# An antibody Fv against a DUF1059 protein

The target was a DUF1059 domain-containing protein from Acidobacteriota, possibly a single domain of a longer chain. Its site spanned helices and loops, with a hydrophobic patch rich in methionine, leucine and valine beside several acidic residues.

Target sequence: MLCFMRRFTMARVLYCNDLVPGCTFEARGDSDEEILAEFADHVSTAHGMANISDGVMEMVCKAIHEEVRVRSRAAGA

Starting antibody Fv: VH: QVQLQQSGAELVRPGTSVKVSCKASGYSSILQEIEWIKQRPGQGLEWIGVILLASGLTNYNEKFRVKATLTADKSSSTAYMQLSSLTSDDSAVYFCARDGYRYWGQGTLVTVSA VL: DIVMTQAAPSVPVTPGESVSISCRSSKSYLNILGNYLIFWFLQRPGQSPQVLIYRVSTRASGVPDRFSGSGSGTAFTLRISRVEAEDVGVYYCMQSTHFPYTFGSGTRLEIK

Predicted complex (target, then binder):
């Protein structure tokens, strides 16, 4: 369980801008499935895309980033 | 109708580069992908990589990362593949495909001859 | 890389008979949605490949129902019932669950 990990679990985020230039939407979650569901809903409602092919879904999944949860922005300013 | 039109056959010398194109017609999704596949004469199929037309985001078969460069022009719905430092091993038909391989281009024959 | 093995390089068949073509993967992978992403393609002489089956068993649009796919884990099969002359060509399996995507070596269907 997580009590044996020596560091925090990083948050995961998908930036729509990496896939659709100019789109500022971000999907965040505790699992890749949650992030992909958020992204699918976003592209359906915001971009009119009803379906994502299996191959494109794998590209989207590969674009999910790990993100440090600690507020590094305040420390770096 | 959805179609993929590839550029014409190329006869090139070893050590040069070639750039082949794949133009998508019909409607394209905001996440339109183009896949690239190599087939040497009388041989099987090898996946080269994939590109998203809008973003230019790519994923390559590591075997081809140095050999092939995938680019895209969203405004013309055209994907490009540049093959560098050509050798006889690069002589093949190169296919593009889209929409989960539902649609294939006609293939571009590249012949590398001394 | 996942190796896709088609053990038979060719399969002879008499028109009207049924045939099965086998494909085995070196690893068993499900995608994030819980599906095996296995394709079957037919390439007729001088033509581009065409998809027959995706997601192991889903027939592509316009493909006759005498083509069917099955399998799970590491073993996958394309079945062609009532083979016709137009079915001759090379059949390839492919996995697209894990980069790089990889094809089997192909199985040539030949009329006896």
């Amino acid at each position: 369980m997580l009590c044996f990990m020596r560091r925090f679990t990083m948050a995961r985020v998908l930036y729509c801008n990496d896939l659709v230039p100019g789109c500022t939407f971000e999907a965040r979650g505790d699992s890749d499935e949650e992030i992909l569901a958020e992204f699918a809903d976003h592209v359906s409602t915001a971009h009119g895309m009803a379906n994502i092919s299996d191959g494109v879904m794998e590209m989207v999944c590969k674009a999910i980033h790990e993100e440090v949860r600690v507020r590094s922005r305040a420390a770096g300013a | 109708q959805v179609q993929l039109q590839q550029s014409g056959a190329e006869l090139v010398r070893p050590g040069t580069s070639v750039k082949v194109s794949c133009k998508a017609s019909g409607y394209s999704s905001i996440l339109q992908e183009i896949e690239w596949i190599k087939q040497r004469p009388g041989q099987g199929l090898e996946w080269i990589g994939v590109i998203l037309l809008a973003s230019g985001l790519t994923n390559y078969n590591e075997k081809f990362r140095v050999k092939a460069t995938l680019t895209a022009d969203k405004s013309s719905s055209t994907a490009y593949m540049q093959l560098s430092s050509l050798t006889s091993d690069d002589s093949a038909v190169y296919f593009c495909a889209r929409d989960g391989y539902r649609y294939w281009g006609q293939g571009t024959l590249v012949t590398v001859s001394a | 890389d996942i190796v896709m093995t088609q053990a038979a390089p060719s399969v002879p068949v008499t028109p009207g008979e049924s045939v099965s073509i086998s494909c085995r993967s070196s690893k068993s992978y499900l995608n994030i949605l819980g599906n095996y992403l296995i394709f079957w393609f037919l390439q007729r002489p001088g033509q581009s490949p065409q998809v027959l089956i995706y997601r192991v068993s889903t027939r592509a649009s316009g493909v006759p129902d005498r083509f069917s796919g099955s399998g799970s884990g590491t073993a996958f099969t394309l079945r062609i019932s009532r083979v016709e002359a137009e079915d001759v060509g090379v059949y390839y399996c492919m996995q697209s669950t894990h980069f790089p995507y990889t094809f089997g070596s192909g199985t040539r269907l030949e009329i006896k």

All structures and binding effects described here were predicted by computer, and none was measured. Numbering runs sequentially along each chain, rather than by an antibody scheme. Binder residues are marked heavy or light, and unmarked residues belong to the target.

At the start, heavy L31 in CDR-H1 lay against L19, F39, M49, I52 and V56, while CDR-H2 covered L19, P21 and M59. Light R55 formed a salt bridge with D54. Each trial mutated the running best and was compared with it.

## CDR-L1 and the acidic edge

Trial 1 changed L to R at light position 33, and predicted affinity increased. The leucine had no lasting contact, whereas the arginine formed a salt bridge with D54 and a hydrogen bond to the I52 backbone. Its long, positively charged side chain probably suited a spot offering both a carboxylate and a backbone carbonyl. The mutation was carried forward.

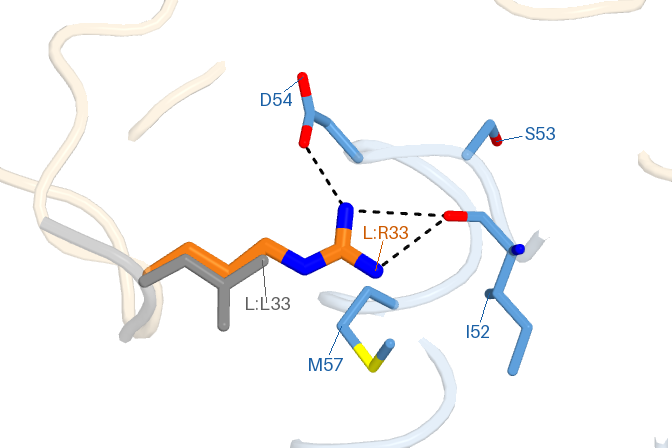
L to R at light position 33 near I52, S53, D54 and M57, with the old side chain gray, the new one orange and target residues blue. Here and below, any dashes link polar atoms that lie close in one sampled model; the text counts only contacts that most of the models share.

Trial 2 combined L to F at heavy position 57 with R to F at light position 33, and was predicted to weaken binding greatly. The variant could not be placed reliably, so its contacts were unknown. Phenylalanine cannot make arginine's bonds to D54 and I52, a plausible cause, but this trial did not separate the mutations. The pair was dropped.

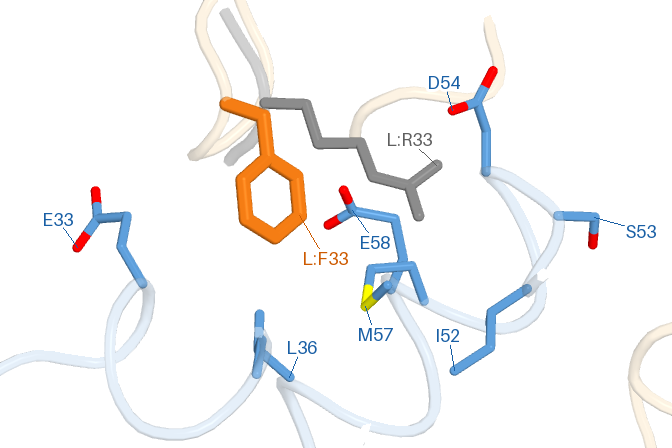
R to F at light position 33, laid onto the earlier pose near I52, D54, M57 and E58.

## The heavy chain and the hydrophobic patch

In trial 3, I to T at heavy position 30 decreased predicted affinity. Isoleucine had touched V20 and M49, and threonine kept only M49. The binder shifted, gaining hydrogen bonds to H47 and I52, but heavy L31 and heavy E33 both lost V56. A hydroxyl was probably a poor match for these nonpolar neighbours, and the running best stood.

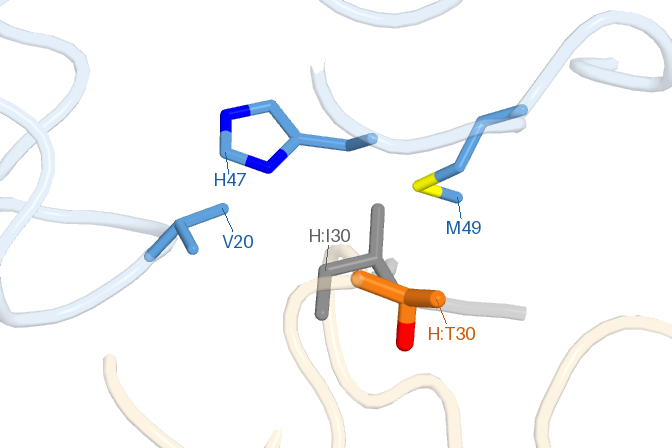
I to T at heavy position 30, with V20, H47 and M49.

Trial 4 paired I to V at heavy position 30 with L to F at heavy position 57, and was predicted to strengthen binding. Valine kept V20 and exchanged M49 for H47. Where leucine had reached only M59, the broader phenylalanine also met L19 and A63, and heavy S55 gained contact with P21. Fuller coverage of the patch may explain the gain, though neither mutation could be credited alone. Both were kept.

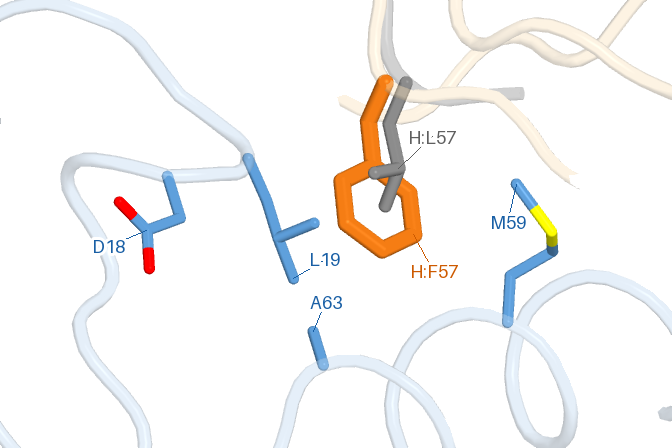
L to F at heavy position 57, with D18, L19, M59 and A63.

Trial 5, S to A at heavy position 55, sharply decreased predicted affinity. Serine had rested against L19 and P21, but alanine only grazed D18 and L19. The binder moved, and heavy F57 lost L19. The serine hydroxyl may have helped seat the loop, and serine stayed.

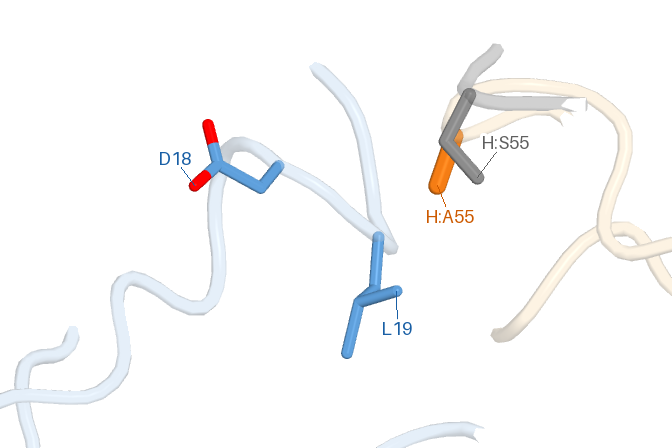
S to A at heavy position 55 near D18 and L19, with the old binder laid onto the new pose.

## Around D54 and along CDR-H2

Trial 6 changed R to I at light position 33 and was predicted to weaken binding severely. No dependable pose emerged. The arginine had bonded to I52 and D54 and now also lay against M57. Since leucine and isoleucine both fared worse, its charge and hydrogen bonding probably mattered more than hydrophobic bulk. Arginine was retained.

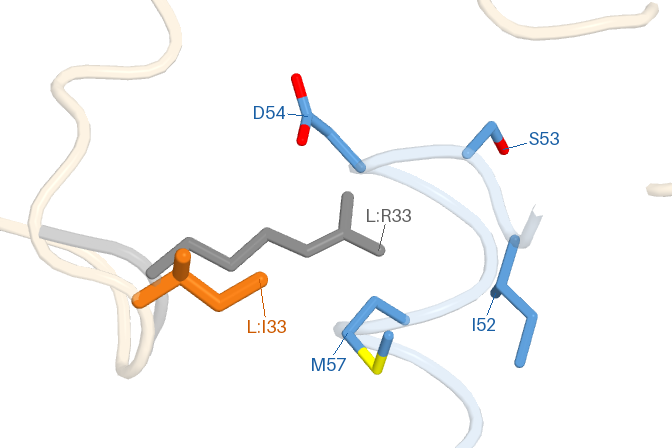
R to I at light position 33, laid onto the earlier pose near I52, S53, D54 and M57.

With L to K at light position 37 in trial 7, predicted affinity decreased steeply. Leucine had leaned against D54, and the lysine variant's placement was too uncertain for contacts to explain the loss. A nearby acid was evidently not enough to make a positive charge useful, and leucine remained.

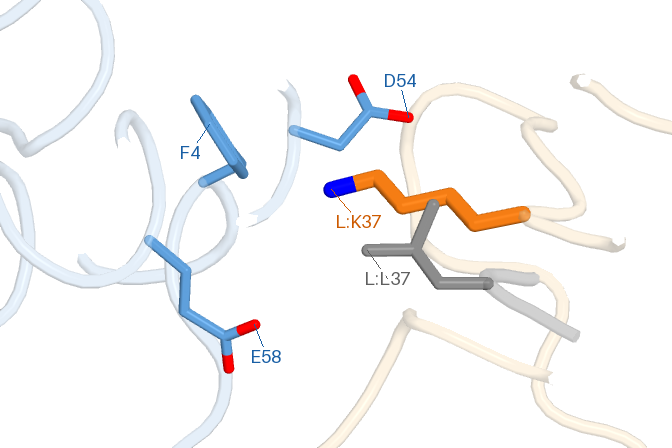
L to K at light position 37, with F4, D54 and E58.

Trial 8, S to W at heavy position 55, was predicted to weaken binding greatly. Tryptophan reached D18, L19, V60 and A63 but gave up P21. The binder shifted, parting heavy F57 from L19 and heavy S29 from M49. The large ring seemed to gain contacts at other residues' expense, and it was discarded.

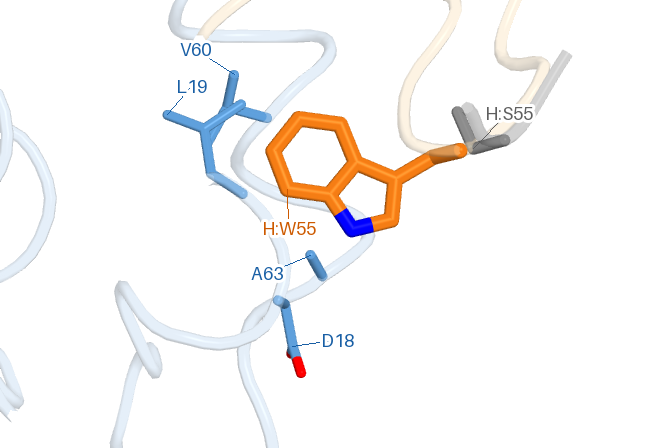
S to W at heavy position 55 near D18, L19, V60 and A63, with the old binder laid onto the new pose.

Trial 9 joined L to M at heavy position 52 with N to D at heavy position 59, and predicted affinity decreased sharply. Methionine kept the contact with the target's M59, aspartate turned a simple contact with K62 into a salt bridge, and light R33 lost M57. These modest changes did not explain so large a loss. Neither mutation was kept.

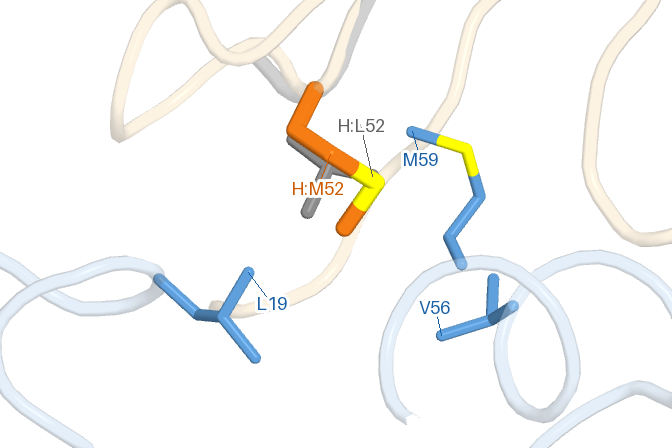
L to M at heavy position 52, with L19, V56 and M59.

## The CDR3 loops and their neighbours

In trial 10, H to R at light position 98 left predicted affinity essentially unchanged. Neither side chain at this CDR-L3 position held a contact with the target, so the added charge apparently had no partner. The running best stood.

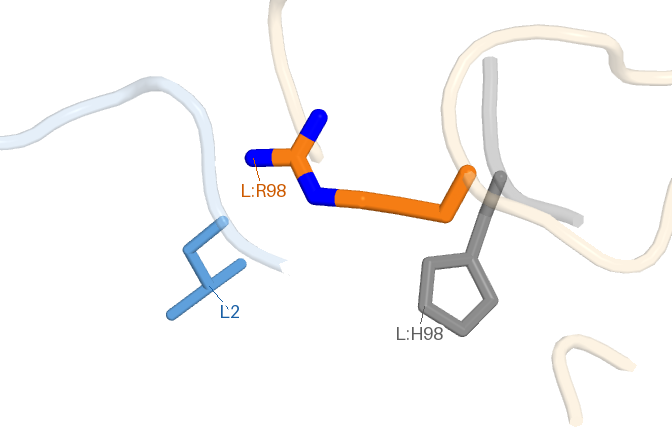
H to R at light position 98, with L2.

Trial 11 changed N to H at light position 31 in CDR-L1 and was predicted to weaken binding greatly. Asparagine had only brushed D54 and E58. Histidine settled against M57 while light R33 lost that residue, suggesting that the ring disturbed its neighbour. It was not retained.

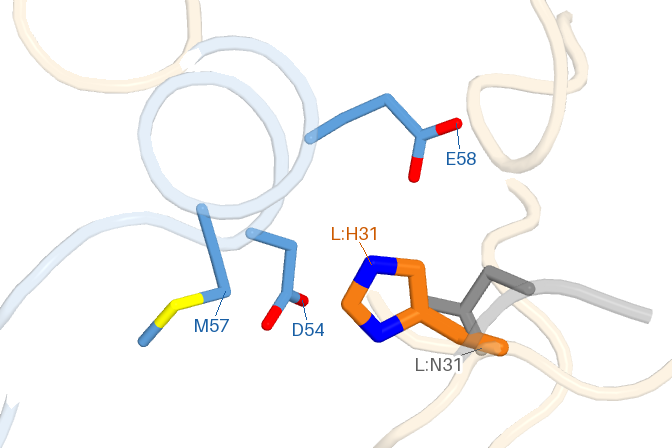
N to H at light position 31, with D54, M57 and E58.

Trial 12 changed G to D at heavy position 100 in CDR-H3, and predicted affinity increased. Glycine had made no stable contact, whereas aspartate hydrogen-bonded to the backbone of D54 and G55. Heavy L31 also gained V20. Backbone amides near the start of a helix are good partners for a carboxylate, which apparently outweighed repulsion from the D54 side chain. This became the running best.

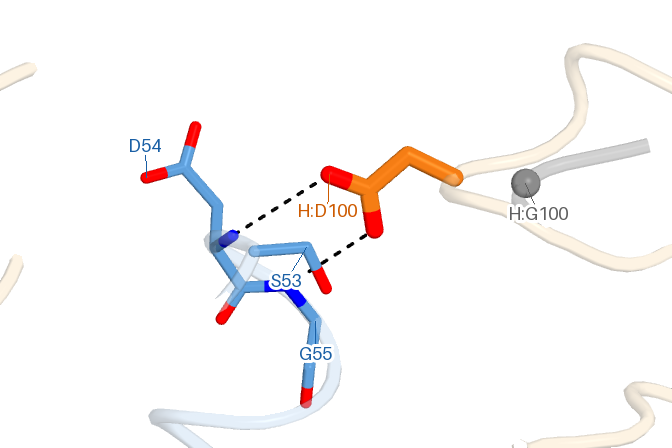
G to D at heavy position 100, with S53, D54 and G55.

In trial 13, N to Q at light position 31 greatly decreased predicted affinity. Glutamine lost asparagine's faint contacts with D54 and E58. Although light Y101 gained a hydrogen bond to E58, light R33 lost its bond to I52 and light I32 left L36. As with histidine, a larger side chain seemed to unsettle the loop, and asparagine stayed.

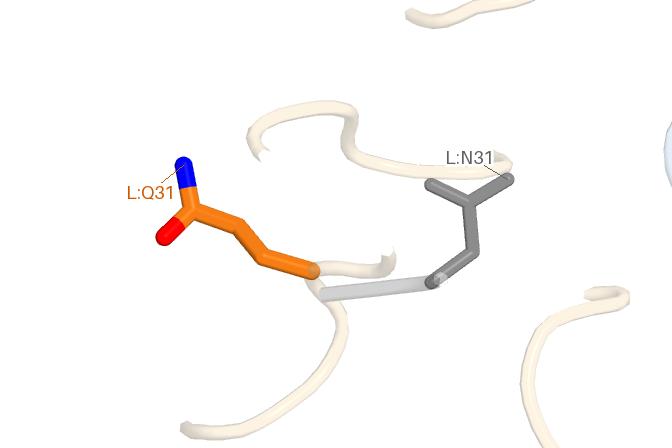
N to Q at light position 31, with the old binder laid onto the new pose and no target residue close enough to draw.

Trial 14, D to N at heavy position 100, was predicted to weaken binding. The hydrogen bonds to D54 and G55 gave way to glancing contact with S53 and G55. Asparagine removed the charge repulsion, but it is a weaker hydrogen-bond acceptor, which probably cost more. Aspartate was retained.

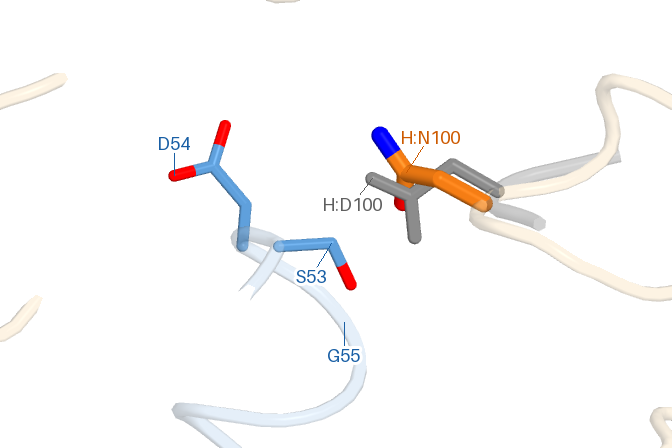
D to N at heavy position 100, with S53, D54 and G55.

Trial 15 changed S to V at heavy position 55, and predicted affinity decreased steeply. Valine held L19 but not P21, and the binder moved, taking heavy L31 off V20 and F39. Alanine, tryptophan and valine had all shifted the pose, suggesting a need for serine's polarity as well as its small size. Serine remained.

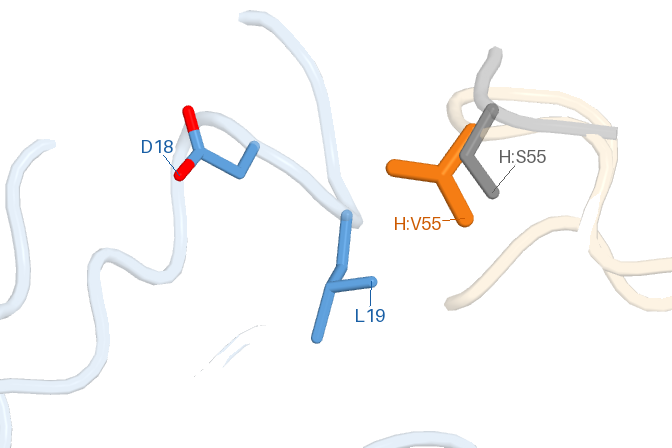
S to V at heavy position 55 near D18 and L19, with the old binder laid onto the new pose.

Trial 16 repeated H to R at light position 98 on the newer running best, with no appreciable change in predicted affinity. Histidine now touched M1, while arginine found no lasting partner, so that contact probably contributed little. The mutation was not adopted.

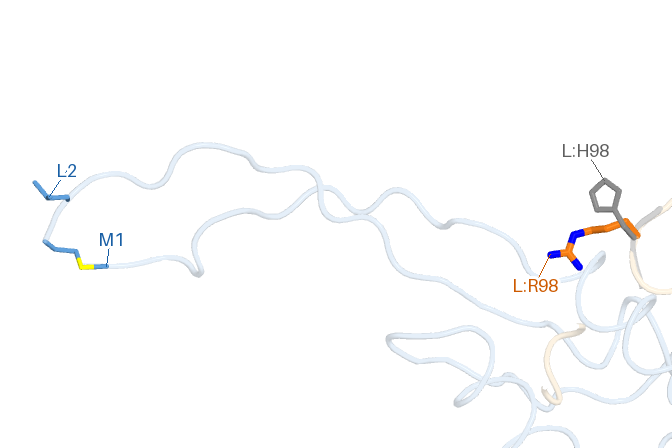
H to R at light position 98, with M1 and L2.

## The whole interface

The overall best design came from trial 12 and was predicted to bind far more strongly than the start. It carried L to R at light position 33, I to V at heavy position 30, L to F at heavy position 57 and G to D at heavy position 100.

Final sequence: VH: QVQLQQSGAELVRPGTSVKVSCKASGYSSVLQEIEWIKQRPGQGLEWIGVILLASGFTNYNEKFRVKATLTADKSSSTAYMQLSSLTSDDSAVYFCARDDYRYWGQGTLVTVSA VL: DIVMTQAAPSVPVTPGESVSISCRSSKSYLNIRGNYLIFWFLQRPGQSPQVLIYRVSTRASGVPDRFSGSGSGTAFTLRISRVEAEDVGVYYCMQSTHFPYTFGSGTRLEIK

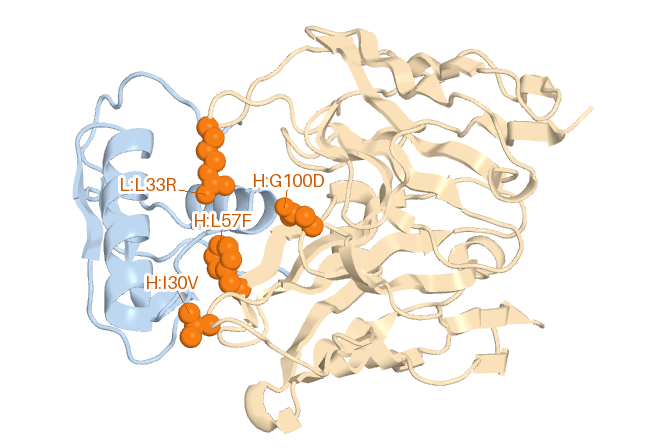
The final complex, with the target pale blue, the binder pale orange and side chains that differ from the start as orange spheres.

Over the patch around L19, V20, M49 and M59, the predictions favored nonpolar side chains: heavy V30 and the aromatic heavy F57 as a pair, alongside the original heavy L31 and heavy L52. Around D54 they favored specific polar bonds, with arginine at light position 33 reaching the carboxylate and the I52 backbone, and aspartate at heavy position 100 accepting backbone hydrogen bonds. Light R55, never varied, supplied another salt bridge.

The predictions also favored keeping serine at heavy position 55, asparagine at light position 31 and leucine at light position 37, while light position 98 tolerated histidine or arginine. They argued against hydrophobic residues at light position 33, larger ones at light position 31, threonine at heavy position 30, and new local contacts that came with a shifted pose.